Editing a nanobody against a Flavobacterium nucleotidyltransferase domain protein

The target was a nucleotidyltransferase domain-containing protein from Flavobacterium sp.

Target sequence: MYTIKKLHTHIQNFLSELEVNNFVISRVVLFGSYAKGGVHENSDIDLAIWLKNYTDQQQDFLSKISAKFYPINAKFYDANETEEEDPFVGIIEQTGKELPIENIKKTTLWT

Starting nanobody, numbered sequentially along the chain: QVKLEESGGGLVQAGGSLRLSCAASGSVSSINYMGWFRQAPGKEREFVADIAISSGITYYADSVKGRFTIYRDNYKNTVYLQMNSLKPEDTAVYYCNAMVSATYETYWGQGTQVTVSS

Here is the predicted structure of the unmutated complex.
Amino acid sequence: MYTIKKLHTHIQNFLSELEVNNFVISRVVLFGSYAKGGVHENSDIDLAIWLKNYTDQQQDFLSKISAKFYPINAKFYDANETEEEDPFVGIIEQTGKELPIENIKKTTLWT
Amino acid sequence: QVKLEESGGGLVQAGGSLRLSCAASGSVSSINYMGWFRQAPGKEREFVADIAISSGITYYADSVKGRFTIYRDNYKNTVYLQMNSLKPEDTAVYYCNAMVSATYETYWGQGTQVTVSS
């Protein structure tokens, strides 16, 4: 279970690693228990991430990067897609908390 | 293309040590990360440790921090995983992994068995 400061730092480190590997992040939404409550010892950090340069060929690479940042559980979406096929996106947008990505390299995400 | 060759696995008693080696060949100048994943029977492959080739920065899974050390040979395209204070739960097939950021490619070795007996 992550404290708020540890949660923010861990997310910042993950997003920075994506950017170092040339992913262009458009939008990030924190969802699941860390966004809506009910966090317990084994809770994942659920992130939805929209990439401007998303391709299917990136899936294995993204999976390996994500694995370094356990317990982050990231879902990746194409920022250029106007109609999303994943029905879970509606739930993410209704229940999630959008993170301000302009501050990825700073110490606070929740401002 | 990158090829990875692992060595150093085996059987060891709990509390013991092993050192794994992974040698890279082929387009080795393109590699950004080298590291290790492991897979126990009936479980998914999990991250263990890696090293960023240009900076030398290391990352470790929480389960191995303080017991495992990853490092590279400055004159070879080889990374090592020194595994100390081994536990039965470290029993797995250990896979070397290399990642190339420019092409988003990943490469795997054949795997080496590590068995820790109680």

Every structure here was predicted, and every verdict on binding came from scoring those models, with nothing measured.

Trial 1 made two edits in the binder's CDR3 loop, Met99 to Phe and Tyr104 to Phe. Met99 lay against the target's Phe61, Lys64 and Ile65. Tyr104 hydrogen-bonded to the backbone of target Asn21 and Asn22 and rested on Phe23, Gln58 and Phe61. The pair scored far below the starting nanobody, which remained the working design. No reliable bound arrangement emerged. The missing hydroxyl at 104 or a rigid ring at 99 could each have been responsible.

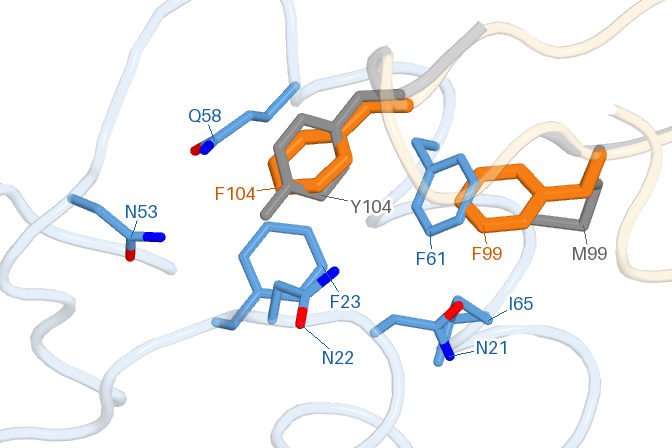
Met99 to Phe and Tyr104 to Phe, overlaid on the earlier pose near target Asn21, Phe61 and Ile65, with old side chains gray, new ones orange and target residues blue. Only one of the repeated predictions is pictured each time, with dashes for its possible hydrogen bonds; the text counts only contacts that most of the models share.

Trial 2 combined Val100 to Gly with Tyr104 to Arg. Val100, also in CDR3, only grazed target Phe61, while Tyr104 linked that residue to the Asn21 region. Predicted affinity decreased. Arg104 kept the Asn21 backbone bond and the packing against Phe23 and Phe61, but lost Asn22 and Gln58, and other contacts shifted. Arginine may have been an incomplete substitute, or glycine may have loosened the loop.

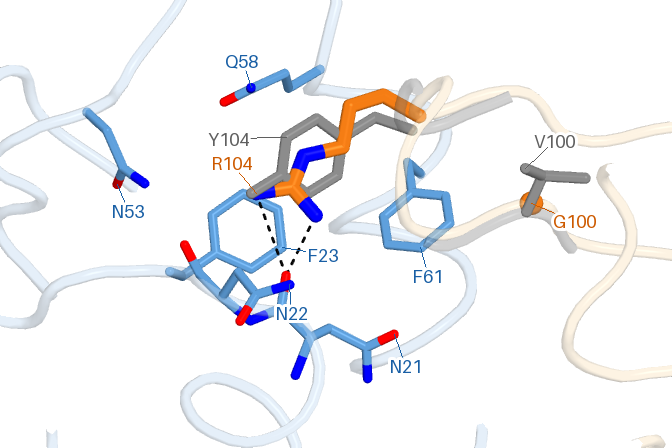
Val100 to Gly and Tyr104 to Arg, with target Asn21, Asn22, Phe23 and Phe61.

In trial 3, the edits were Met99 to Trp and Glu105 to Met. The methionine sat against the target helix carrying Phe61 and Ile65, whereas Glu105, further along CDR3, just brushed Phe61. Together they were predicted to impair binding severely, and the nanobody could not be placed with confidence. Crowding by the large tryptophan was plausible, though neither edit was tested alone.

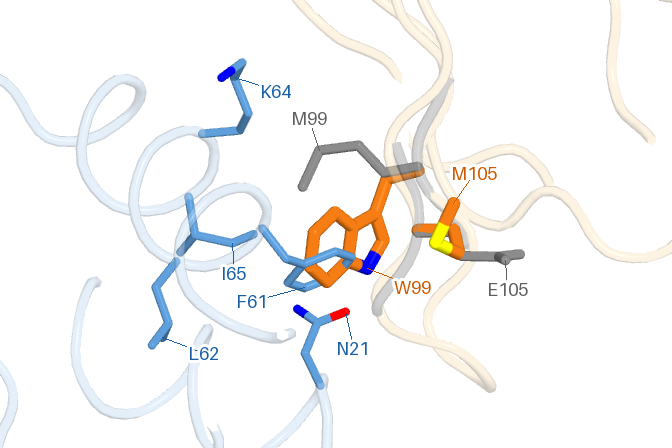
Met99 to Trp and Glu105 to Met, overlaid on the earlier pose beside target Phe61, Lys64 and Ile65.

Trial 4 changed only Tyr104 to Leu, replacing the ring whose hydroxyl could reach the target backbone at Asn21 and Asn22. The variant scored far below the working design and had no dependable pose. Leucine is shorter and its side chain cannot hydrogen-bond, which suggested that hydrophobic packing alone was insufficient here.

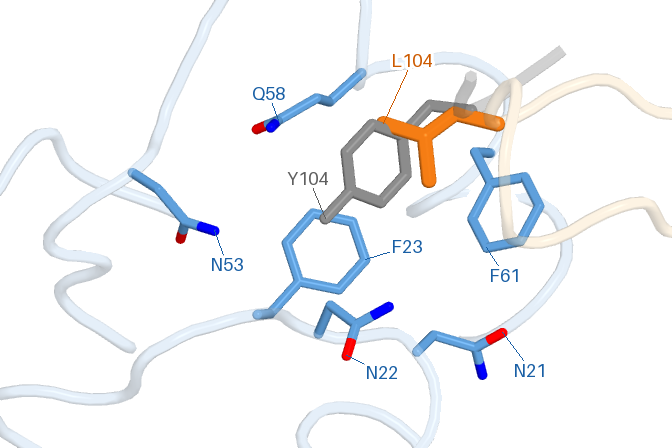
Tyr104 to Leu among target Asn21, Asn22, Phe23, Gln58 and Phe61.

Trial 5 reversed a charge with Glu105 to Arg, at a position in marginal contact with target Phe61. The edit was predicted to be neutral and was not kept. Arginine made the same glancing contact, so this side chain probably contributed little to the interface.

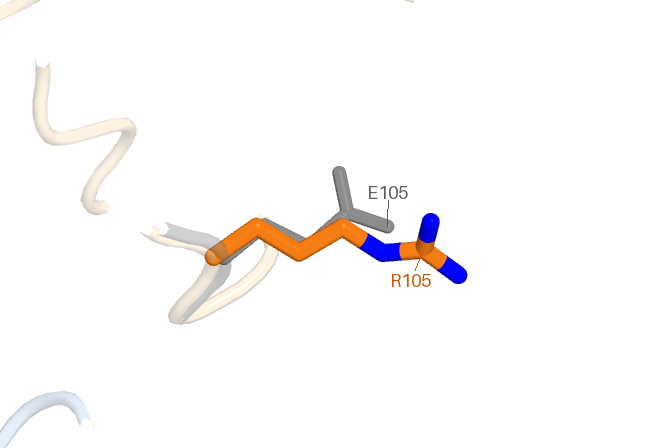
Glu105 to Arg, with no target residue near enough to draw.

Trial 6 changed Asp50 to Phe in CDR2, where the aspartate lay against target Lys68 and formed a salt bridge with it. Predicted affinity decreased sharply, and the model gave no trustworthy complex. The likely cost was taking away the lysine's charge partner and putting a bulky, nonpolar ring in its place.

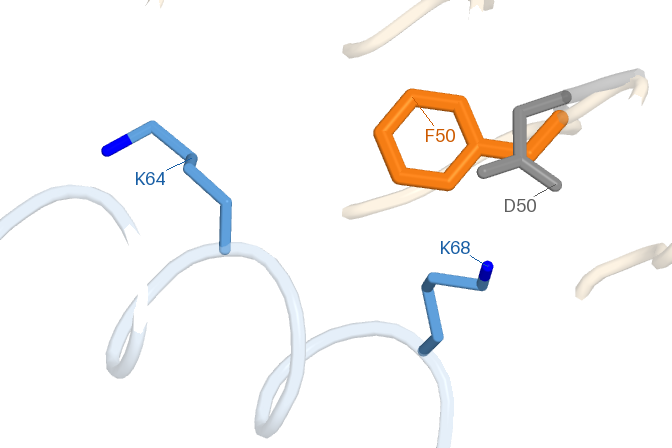
Asp50 to Phe, overlaid on the earlier pose near target Lys64 and Lys68.

Trial 7 was Val100 to Ile, a small enlargement of a residue that hardly reached target Phe61. It scored about level with the working design, so valine stayed. Isoleucine also only skimmed Phe61, and its extra carbon apparently found nothing to fill.

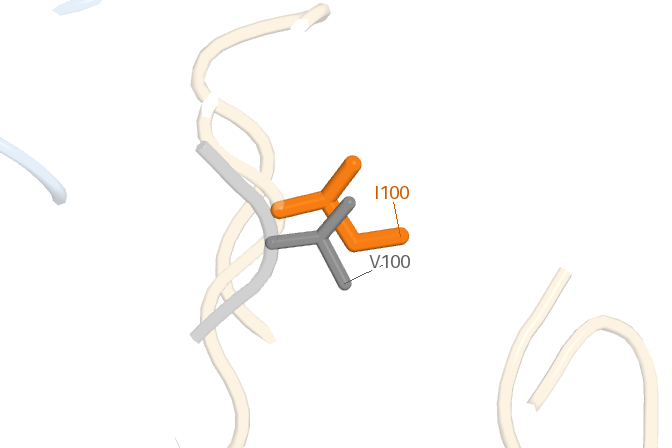
Val100 to Ile, with no target residue within drawing range.

Trial 8 paired Ala52 to Arg with Ser55 to Asp. Neither original CDR2 residue had a consistent contact with the target. The pair was predicted to improve binding, and both edits entered the working design. Arg52 formed a salt bridge with target Glu17, while Asp55 found no steady partner. The binder's Tyr59 also gained a hydrogen bond and packing with Glu17, and its Tyr33 picked up target Ile65. A long, positive side chain reaching an acidic one was the likeliest explanation, but the two edits were never separated.

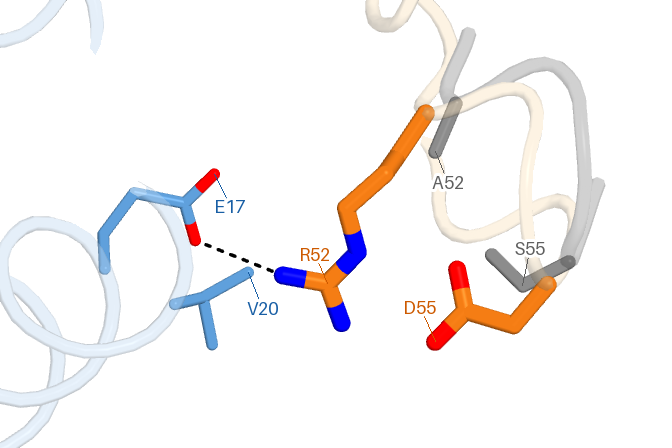
Ala52 to Arg and Ser55 to Asp, with target Glu17 and Val20.

Trial 9 changed Tyr59 to Trp in CDR2. The tyrosine now hydrogen-bonded to target Glu17 and leaned on both Glu17 and Lys68. Predicted affinity increased, and this variant became the working design. Trp59 gave up the hydrogen bond, kept both packing contacts and also reached target Phe69. The broader ring's coverage of nonpolar surface seemed to outweigh the lost bond, perhaps because Glu17 still had binder Tyr33 and Arg52 as polar partners.

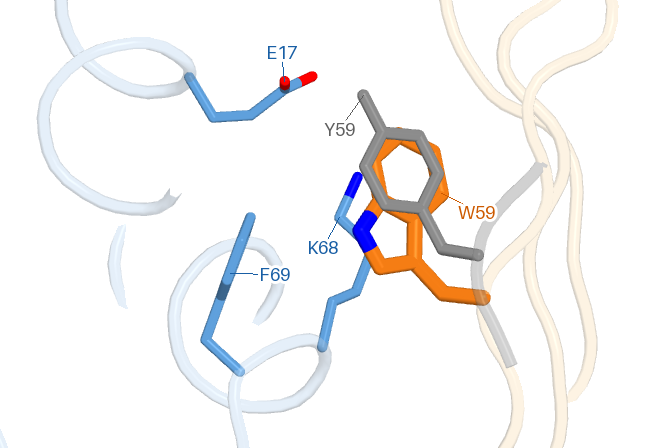
Tyr59 to Trp beside target Glu17, Lys68 and Phe69.

Trial 10 brought together Tyr33 to Glu and Glu105 to Trp. Tyr33, in CDR1, hydrogen-bonded to target Glu17 and Asn21 and nestled against both of them and Ile65, while Glu105 lay at the fringe of Phe61. The combination was predicted to be strongly deleterious, leaving no credible pose. Putting an acid beside Glu17 may have hurt, although this trial could not apportion the loss.

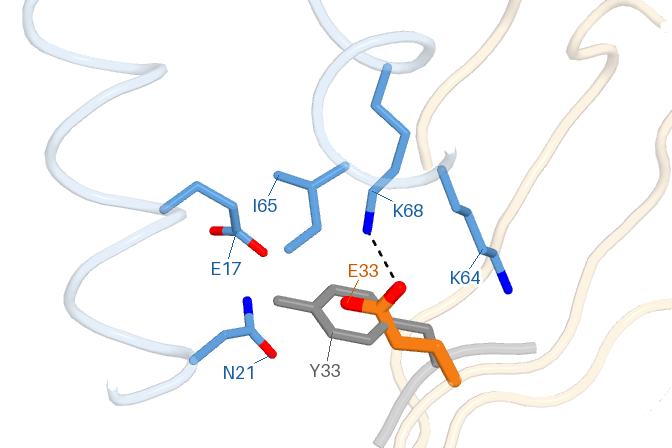
Tyr33 to Glu near target Glu17, Asn21, Ile65 and Lys68.

Trial 11 changed Tyr104 to Gln, at the position spanning the target's Asn21 and Asn22 backbone and its Phe23, Gln58 and Phe61. The variant scored below the working design. Yet glutamine retained all those contacts and added a hydrogen bond to Gln58. Elsewhere, binder Asn97 and Ser101 gained contacts, while Tyr33 lost target Ile65. The contacts did not clearly explain the drop, though an aromatic ring may fit the two phenylalanines better than an amide does.

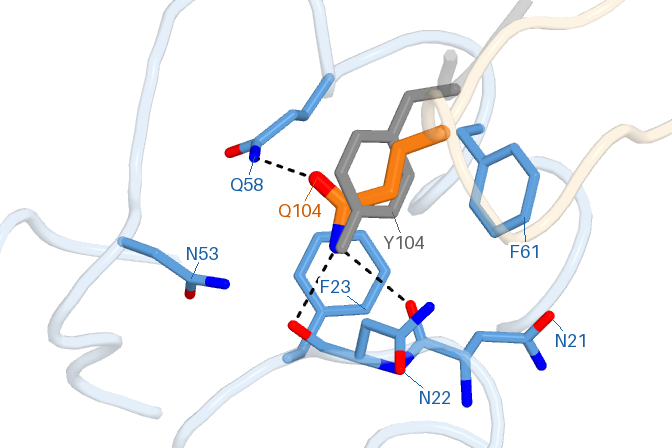
Tyr104 to Gln with target Asn21, Asn22, Phe23, Gln58 and Phe61.

In trial 12, Tyr33 to Phe removed just the hydroxyl from the residue bonded to target Glu17 and Asn21. This was predicted to impair binding greatly. Phe33 made only faint contact with Glu17, Asn21 and Lys68, although binder Asn97 gained packing against target Lys64. The hydroxyl probably both supplied the hydrogen bonds and held the ring in place.

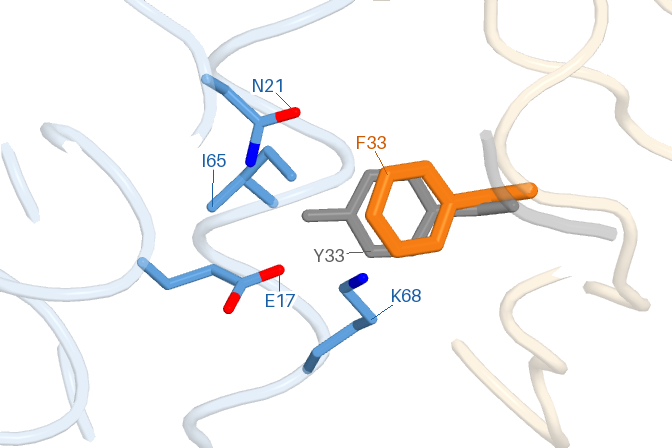
Tyr33 to Phe beside target Glu17, Asn21, Ile65 and Lys68.

Trial 13 tested Tyr33 to Arg, placing a positive charge where tyrosine met target Glu17, Asn21 and Ile65. It scored far below the working design, and no convincing complex was modelled. A charge complementary to Glu17 apparently could not replace the tyrosine's shape, and nearby binder Arg52 or target Lys68 may have repelled it.

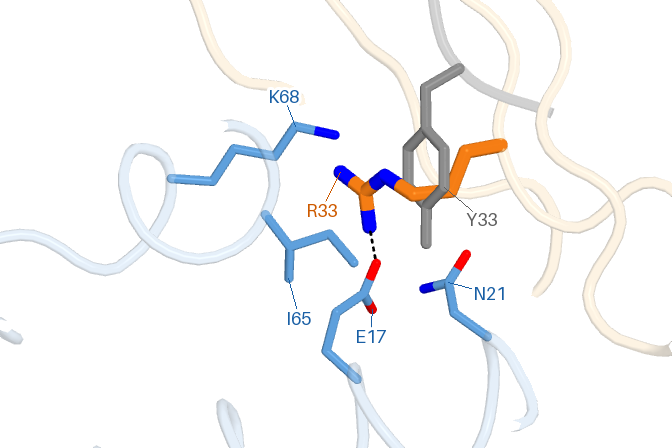
Tyr33 to Arg among target Glu17, Asn21, Ile65 and Lys68.

Trial 14 joined Tyr33 to Trp with Asp50 to Gln, altering the hydrogen-bond partner of target Glu17 and Asn21 and the salt-bridge partner of Lys68. Predicted affinity decreased steeply, with the nanobody's placement left uncertain. Losing either the hydroxyl or the negative charge could have accounted for it.

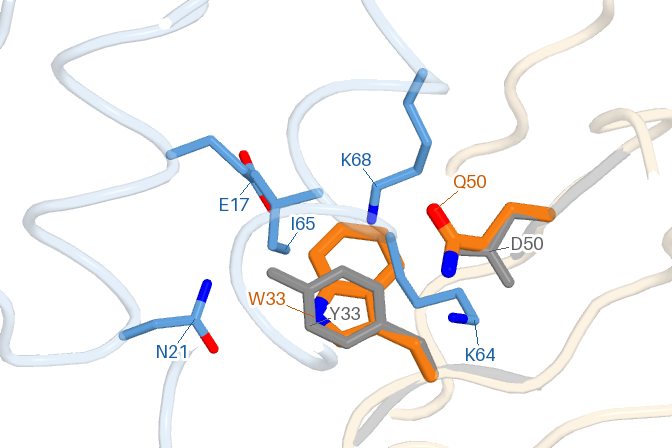
Tyr33 to Trp and Asp50 to Gln, overlaid on the earlier pose near target Glu17, Asn21 and Lys68.

Trial 15 made the edits Asp50 to Trp and Tyr104 to Gln. The old residues held target Lys68 and the patch around Asn22 and Phe23, respectively. The pair was predicted to be highly deleterious and yielded no reliable pose. Because Gln104 alone had cost less in trial 11, the further loss pointed to Trp50, probably through its bulk and the broken salt bridge.

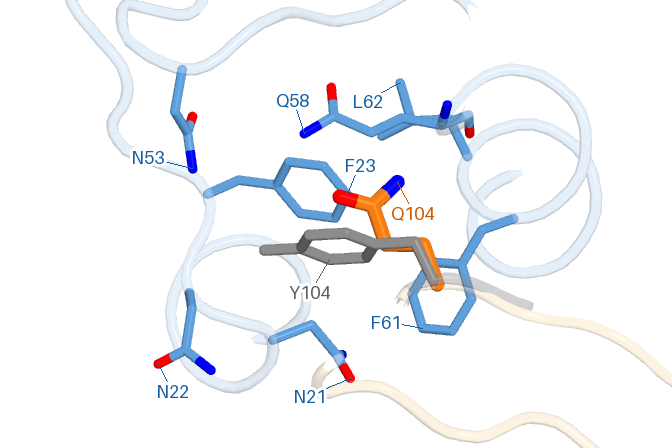
Tyr104 to Gln, overlaid on the earlier pose with target Asn21, Phe23, Gln58 and Phe61.

Trial 16 applied Tyr33 to Glu by itself, again replacing the ring that met target Glu17, Asn21 and Ile65. It scored below the working design. Glu33 formed a salt bridge with target Lys68 but sat close to the like-charged Glu17, and binder Trp59 lost touch with Phe69. The new bridge may have softened the loss compared with Phe or Arg at this position. The larger drop in trial 10 suggested that Trp105 had added harm there.

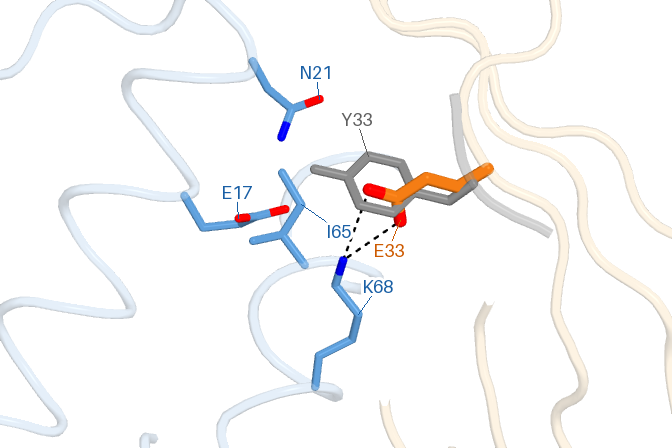
Tyr33 to Glu with target Glu17, Asn21, Ile65 and Lys68.

The best design overall came from trial 9 and carried Ala52 to Arg, Ser55 to Asp and Tyr59 to Trp. It scored far above the starting nanobody, with a confidently predicted interface.

Final sequence: QVKLEESGGGLVQAGGSLRLSCAASGSVSSINYMGWFRQAPGKEREFVADIRISDGITWYADSVKGRFTIYRDNYKNTVYLQMNSLKPEDTAVYYCNAMVSATYETYWGQGTQVTVSS

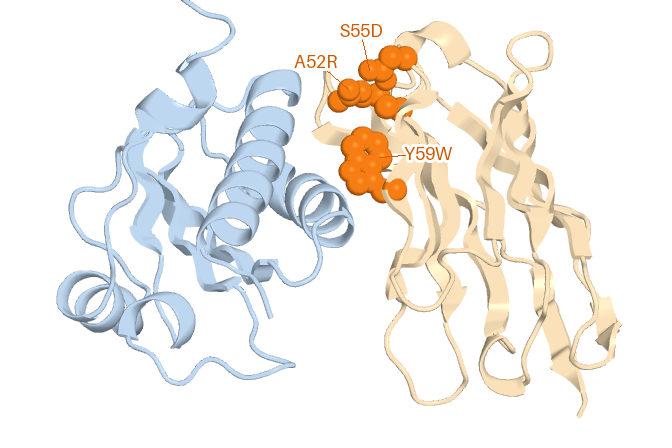
The whole final complex, with the target pale blue, the binder pale orange and the side chains that differ from the start as orange spheres.

For this target, the predictions favored tyrosine at binder positions 33 and 104, where a ring with a polar tip could both pack and hydrogen-bond. Tyr33 served target Glu17, Asn21 and Ile65, while Tyr104 bonded to the backbone of Asn21 and Asn22 and lay against Phe23 and Phe61. They also favored a small acid at 50 facing target Lys68, arginine at 52 facing Glu17 (tested only alongside Asp55), and a broad aromatic at 59 reaching Phe69.

The best model kept flexible Met99 against target Phe61, Lys64 and Ile65. Untested supporting contacts came from the binder's framework residues Phe37, Phe47 and Trp108 along the same helix, and from Ser101 and Thr106, bonded to target Asn21 and Asp60 respectively. The predictions disfavored replacing either key tyrosine or putting a large ring at 50, and possibly at 99, where rings appeared only in paired edits. Single edits at the peripheral positions 100 and 105 made little difference. The predicted gains came from extending CDR2's reach while leaving the central contacts intact.